# Residue replacements in a minibinder against a bL12 domain protein

The target was the large ribosomal subunit protein bL12 C-terminal domain-containing protein from Dictyobacter.

Target sequence: MHIFGGFKNRSQQWEPEKPSFTSLQEEIVWDLTYKGKIFAIKTYRVRTGVGLREAKQAVESIERELKAAANPYMDTDKLQSMVQAGQKLQAIKYYREMTGVGLKEAKEAVDWLGASLCNR

Starting binder sequence: NLHAVLFKIFKSLEGIKDPVELYKEGKRRFEEYLKKNGIKMSLKVLEIFMFEYSLFSKVLKAKNQ

This is the structural model for those sequences.
Amino acid sequence: MHIFGGFKNRSQQWEPEKPSFTSLQEEIVWDLTYKGKIFAIKTYRVRTGVGLREAKQAVESIERELKAAANPYMDTDKLQSMVQAGQKLQAIKYYREMTGVGLKEAKEAVDWLGASLCNR
Amino acid sequence: NLHAVLFKIFKSLEGIKDPVELYKEGKRRFEEYLKKNGIKMSLKVLEIFMFEYSLFSKVLKAKNQ
Repeated sequence: MHIFGGFKNRSQQWEPEKPSFTSLQEEIVWDLTYKGKIFAIKTYRVRTGVGLREAKQAVESIERELKAAANPYMDTDKLQSMVQAGQKLQAIKYYREMTGVGLKEAKEAVDWLGASLCNR
Repeated sequence: NLHAVLFKIFKSLEGIKDPVELYKEGKRRFEEYLKKNGIKMSLKVLEIFMFEYSLFSKVLKAKNQ
């Protein structure tokens, strides 16, 4: 049984305004990223009309595939914290680990984040 | 690397102040790139898009407040 941890995290974290979606899969990925699994299951039921068991199984399949590819939503908060703490080299290393880009690309992204978030 | 491509796309869209518009235009341009290069929008590719969008939307929110 999944308890309501996702709802608590949602109320304490920033989430972007939800766009309209044509693709069910894209909408489920959005909901998993920003709203939580229970919300994604509701969306799946509304869009498809299937029962709870089938919707839960479908959403959990998508969630497993996403977790295998890493969870970028949680990683961006850590990256932001490193940049705001002035930990540029650590942020570059972390960005490379998350994204697989080269050193030059990671440095460019971290420099941009620093300029954008720290209002310098 | 698709992260690098998306960084450039969203960087070029820094003039957009509405996060929903940023998502839609970023997605449109990314889909054009994928089509040009014969890449399908798999769940892995979609997650890469969501990661870069999340980063840029956080910056947009911070700048608009």

All structures and effects on binding described here were computed predictions, not measurements.

(1) With K27R in helix 2 and L46Q in helix 3, the binder was predicted to bind more tightly than the starting design. Arginine preserved the salt bridge to target E26, and glutamine still rested against target E26 and V29. Binder M50 shifted from target V29 to T33 and Y34, possibly a better fit. Neither replacement could be credited alone, and both were kept.

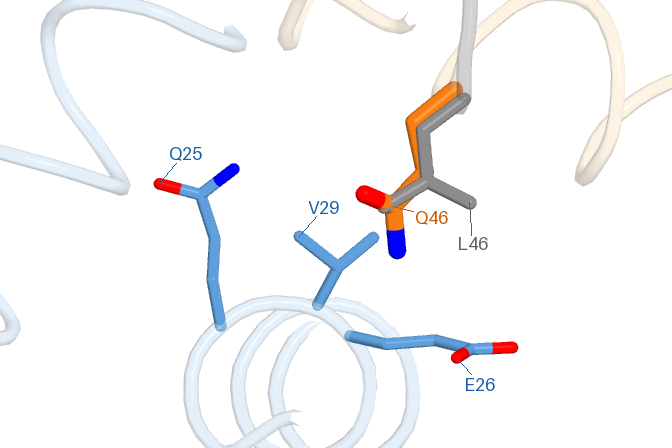
L46Q beside target Q25, E26 and V29, with the old side chain gray, the new one orange and target residues blue. The close-ups each come from a single predicted structure, whose polar contacts are dashed; some don't hold up in repeat predictions, and the text doesn't count them.

(2) The F51L candidate, altered in helix 3, was expected to bind less avidly than the best design so far. Phenylalanine had packed against target M74, T76 and M98, whereas leucine only grazed target I3, M74 and T76. The smaller side chain probably filled this site less well, and it was not adopted.

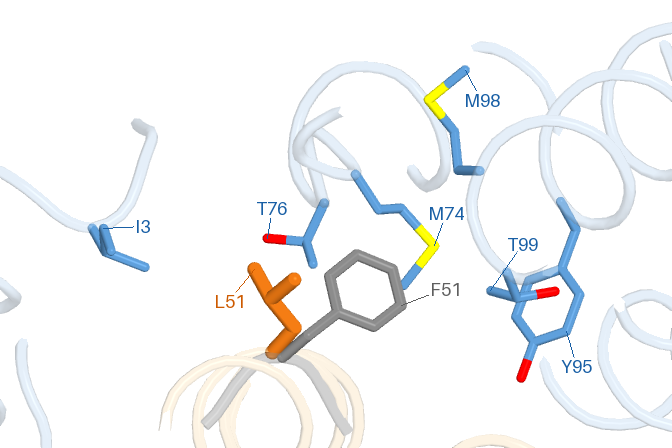
F51L near target I3, M74, T76 and M98.

(3) Under K11L, Y23R and Q46V, the predicted interface became much weaker. Binder K11 in helix 1 had touched target W112, while binder Y23 in helix 2 had lain against target P19, F21 and W30 and hydrogen-bonded to target E26. Removing that ring was a plausible cause, but no reliable complex emerged to show it. The candidate was discarded.

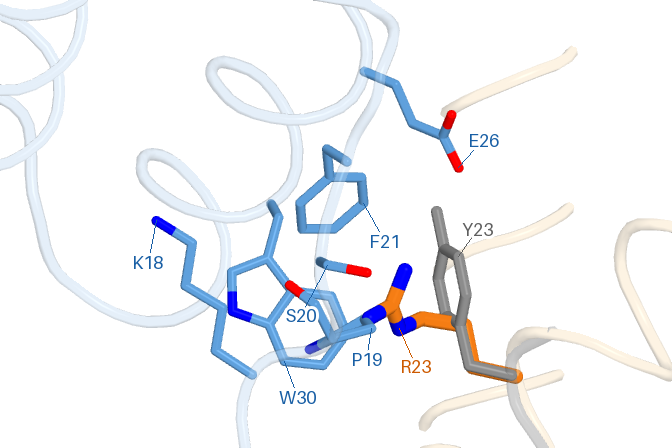
Y23R overlaid on the earlier pose, with target P19, F21, E26 and W30.

(4) Once M41Y was introduced in the loop before helix 3, the binder was predicted to bind far more loosely. Methionine had made no consistent contact. The new tyrosine reached target E26, while binder Y23 lost its packing and hydrogen bond there, suggesting that the two tyrosines competed. M41 was retained.

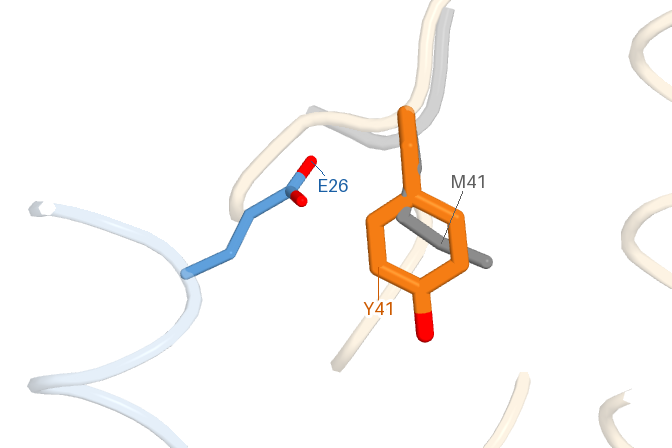
M41Y beside target E26, with the old binder overlaid on the new pose.

(5) The S54D candidate was expected to bind more avidly than the best design so far. Serine, midway along helix 3, had scarcely reached target Y34 and T76. Aspartate packed against and hydrogen-bonded to both, probably because its longer side chain brought good acceptors within reach. S54D was carried forward.

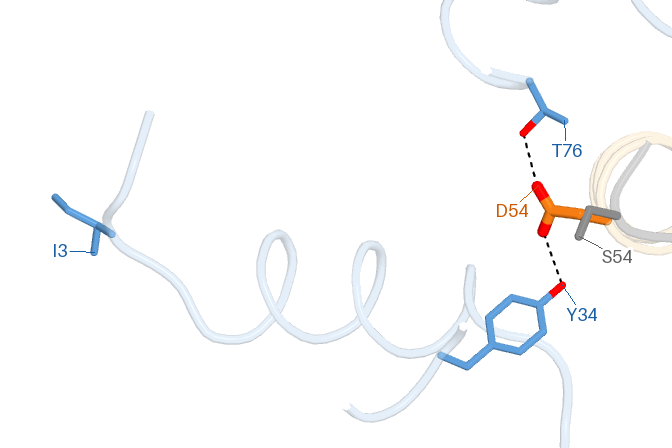
S54D with target I3, Y34 and T76.

(6) Under K11S, E14Y and L43K, the computed interface weakened greatly. Binder K11 and loop residue E14 had both contacted target W112, and binder L43 in helix 3 had nestled against target Q25, I62, E65 and L66. Either patch could have suffered, but the candidate could not be placed with confidence. It was dropped.

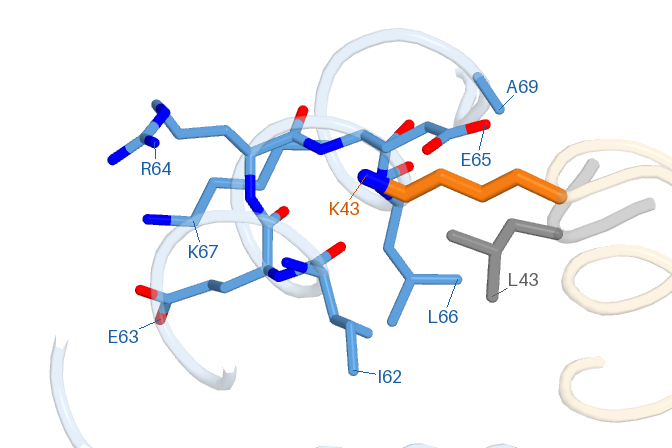
L43K overlaid on the earlier pose, with target I62, E65 and L66.

(7) With E47A, F51L and E52D in helix 3, the binder was predicted to bind more tightly. Binder position 47 moved from target A70 to F4, and binder L51 touched target M98 as well as M74 and T76. The shorter D52 gave up a hydrogen bond to target Y95, while binder K11 gained a salt bridge to target E108. Since F51L alone had been unfavorable earlier, its effect either depended on its neighbors or was outweighed by theirs. All three were kept.

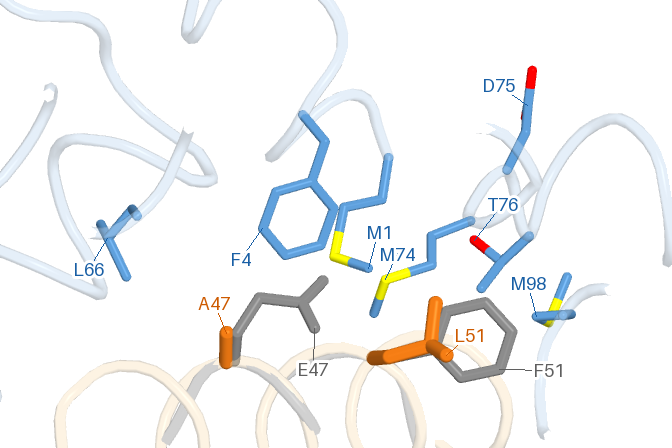
F51L and E47A with target F4, M74, T76 and M98.

(8) The Y53V candidate was expected to bind far less avidly than the best design so far. This helix 3 tyrosine had packed against target P16 and W30, whereas valine merely brushed target Y34. A short, branched side chain apparently could not replace ring-to-ring packing, and Y53 stayed.

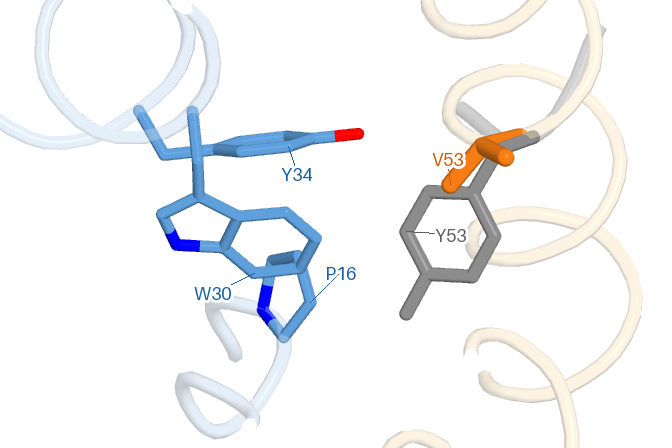
Y53V with target P16, W30 and Y34.

(9) Under V20K, L43S and K63L, the modelled interface became weaker. Binder K20 in helix 2 gained a salt bridge to target E17, and binder L63 kept the contact with target S116. Binder S43 hydrogen-bonded to target E65 but lost leucine's packing against target Q25, I62 and L66. The polar gains may not have repaid that loss and the broken bridge to target E108. None was kept.

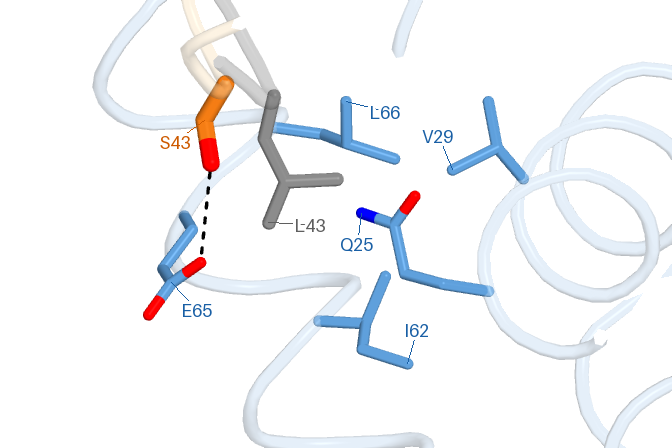
L43S with target Q25, I62, E65 and L66.

(10) Once N1Q and H3Y were introduced at its amino terminus, the binder was predicted to bind much more loosely. Both positions kept their contacts with target T99, so local interactions did not explain the result. Farther away, binder K11 lost its bridge to target E108, and binder L51 left target M98. The pair was rejected.

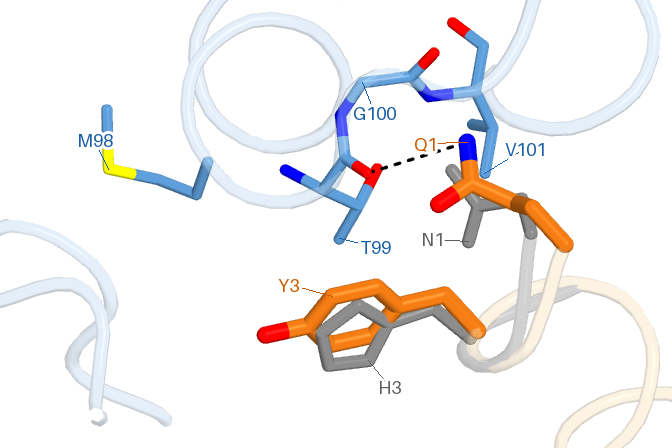
H3Y and N1Q with target M98, T99, G100 and V101.

(11) The candidate carrying V20W, L51N and K58E was expected to bind much less avidly than the best design so far. Binder W20 lost contact with target E17, and the polar N51 left target M98 while hydrogen-bonding to the backbone of target M74. The charge reversal in helix 3 traded contacts with target W14, T76 and D77 for a salt bridge to target R10 and packing against target Q80. The effects could not be separated, and all three were dropped.

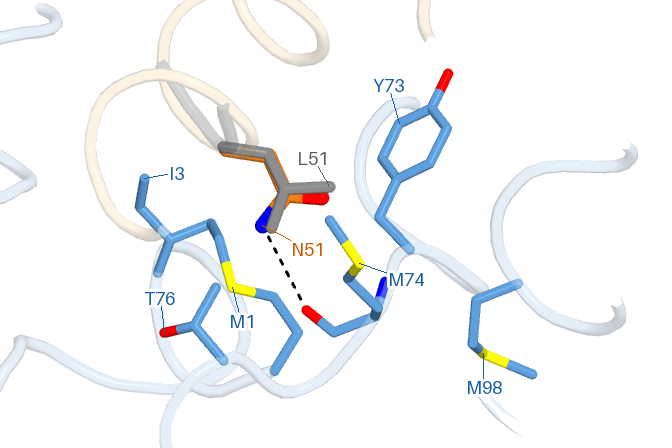
L51N with target Y73, M74, T76 and M98.

(12) Under L43P and K61Y, the predicted interface became far weaker. Proline touched the same target residues as leucine, but lacks a backbone NH and may have distorted helix 3. Near the other end of that helix, tyrosine lost lysine's contact with target W14. Neither was adopted.

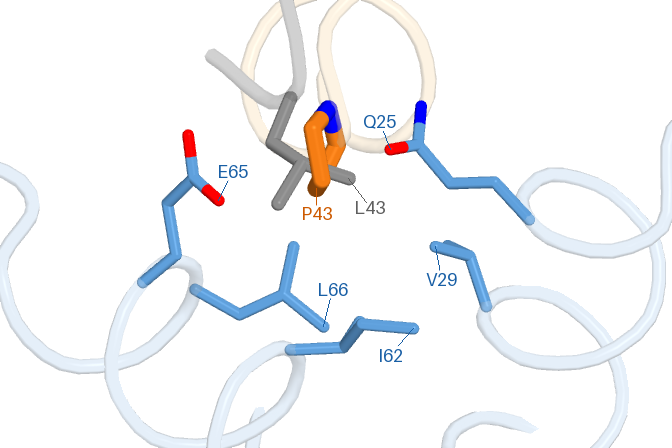
L43P with target Q25, I62, E65 and L66.

(13) With A62D, late in helix 3, the binder was predicted to bind far more loosely. Alanine had lightly touched target L117 and R120. Aspartate hydrogen-bonded to target Q80 but pressed against target L117, and binder L51 lost contact with target M98. Placing a charge against leucine may have cost more than the bond returned, and A62 stayed.

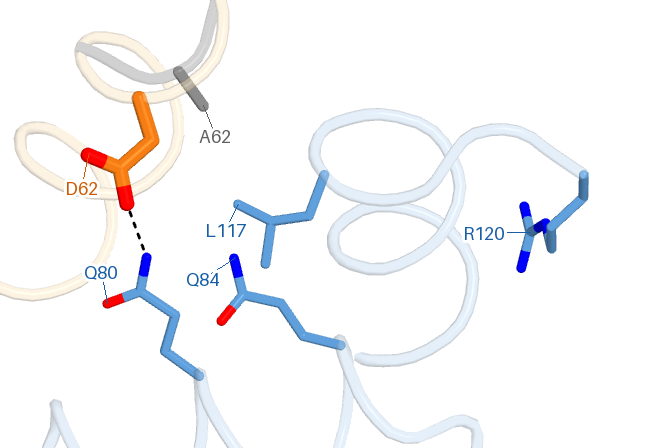
A62D with target Q80, L117 and R120.

(14) The candidate combining A4I, M50L and L55W was expected to bind far less avidly than the best design so far. Each new side chain touched more of the target, with I4 reaching target V101 and E105, and L50 adding target V29. Binder W55 left target L113 and spread onto M74, Y95 and W112, while binder L51 lost target T76 and M98. Tryptophan's bulk may have unseated helix 3, and the set was discarded.

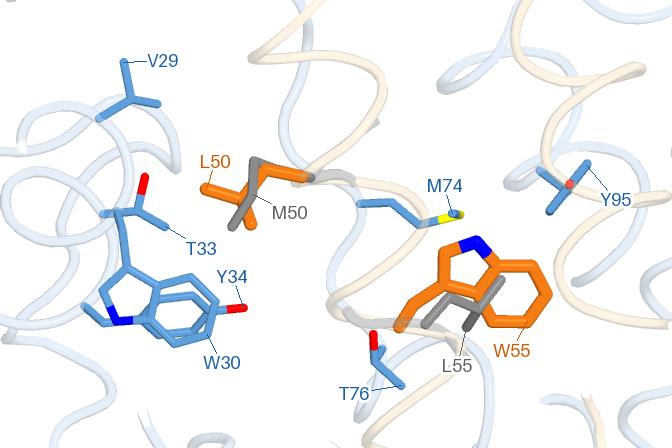
M50L and L55W with target V29, W30, Y34, M74 and Y95.

(15) Under N1Y, L43D and L55N, the computed interface weakened sharply, and no dependable binding arrangement was found. Binder N1 had hydrogen-bonded to the backbone of target T99. The leucines had covered target I62 and L66 at one site and target L79 and L113 at the other, nonpolar surfaces that probably suited aspartate and asparagine poorly. None was kept.

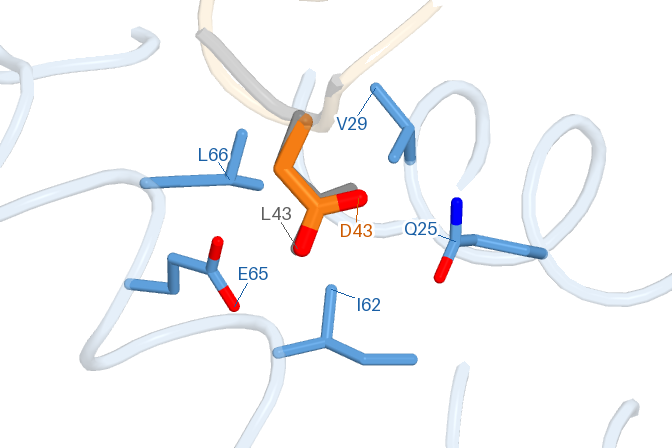
L43D overlaid on the earlier pose, with target Q25, I62, E65 and L66.

(16) With N1Y, H3V and Y23R, the binder was predicted to bind much more loosely. The first two positions had contacted target T99, and Y23 had occupied the site around target F21 and W30. The new complex was too uncertain to interpret, as with the earlier Y23R candidate, which implicated that replacement without isolating it. The candidate was rejected.

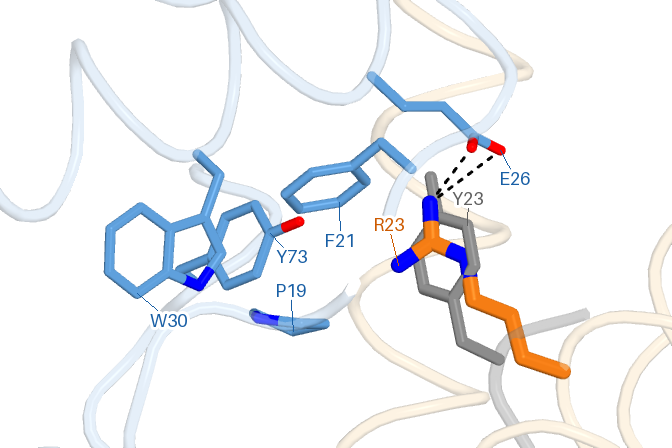
Y23R with target P19, F21, E26 and W30.

The best design overall was candidate 7, carrying K27R, L46Q, E47A, F51L, E52D and S54D. Its interface was modelled with confidence, and its predicted binding was far better than at the start.

Final binder sequence: NLHAVLFKIFKSLEGIKDPVELYKEGRRRFEEYLKKNGIKMSLKVQAIFMLDYDLFSKVLKAKNQ

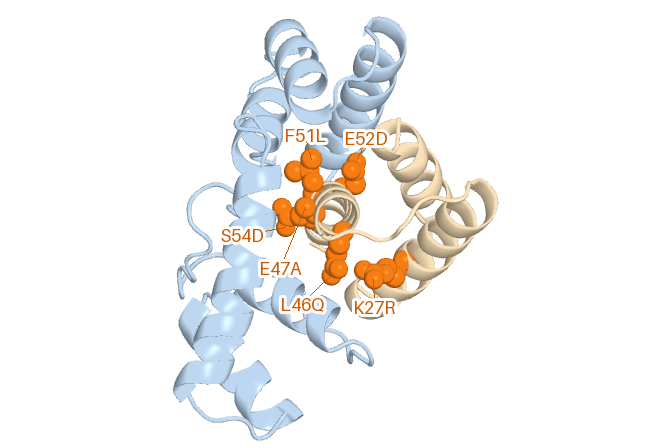
The final complex, with the target pale blue, the binder pale orange and side chains that differ from the start as orange spheres.

The predictions favored an interface carried mainly by binder helix 3, with moderately sized nonpolar side chains: L43 against target I62 and L66, M50 against target W30 and Y34, and L55 against target L79 and L113. Binder L51 fitted against target M74 and M98, but was favored only alongside other replacements. Aromatic rings were preferred around target W30, clearly at binder position 53 and probably at 23.

Among polar contacts, the clearest predicted gain came from binder D54, which hydrogen-bonded to target Y34 and T76. The favored design also placed the positive K11, R27 and K58 opposite target E108, E26 and D77, respectively.

The predictions argued against tyrosine at binder position 41, valine at 53 and aspartate at 62. Less directly, through combined replacements, they disfavored polar residues or proline at 43, polar or very bulky residues at 55, charge reversal at 58 and changes at the amino terminus. New contacts generally did not improve predicted binding when established packing was lost along the way.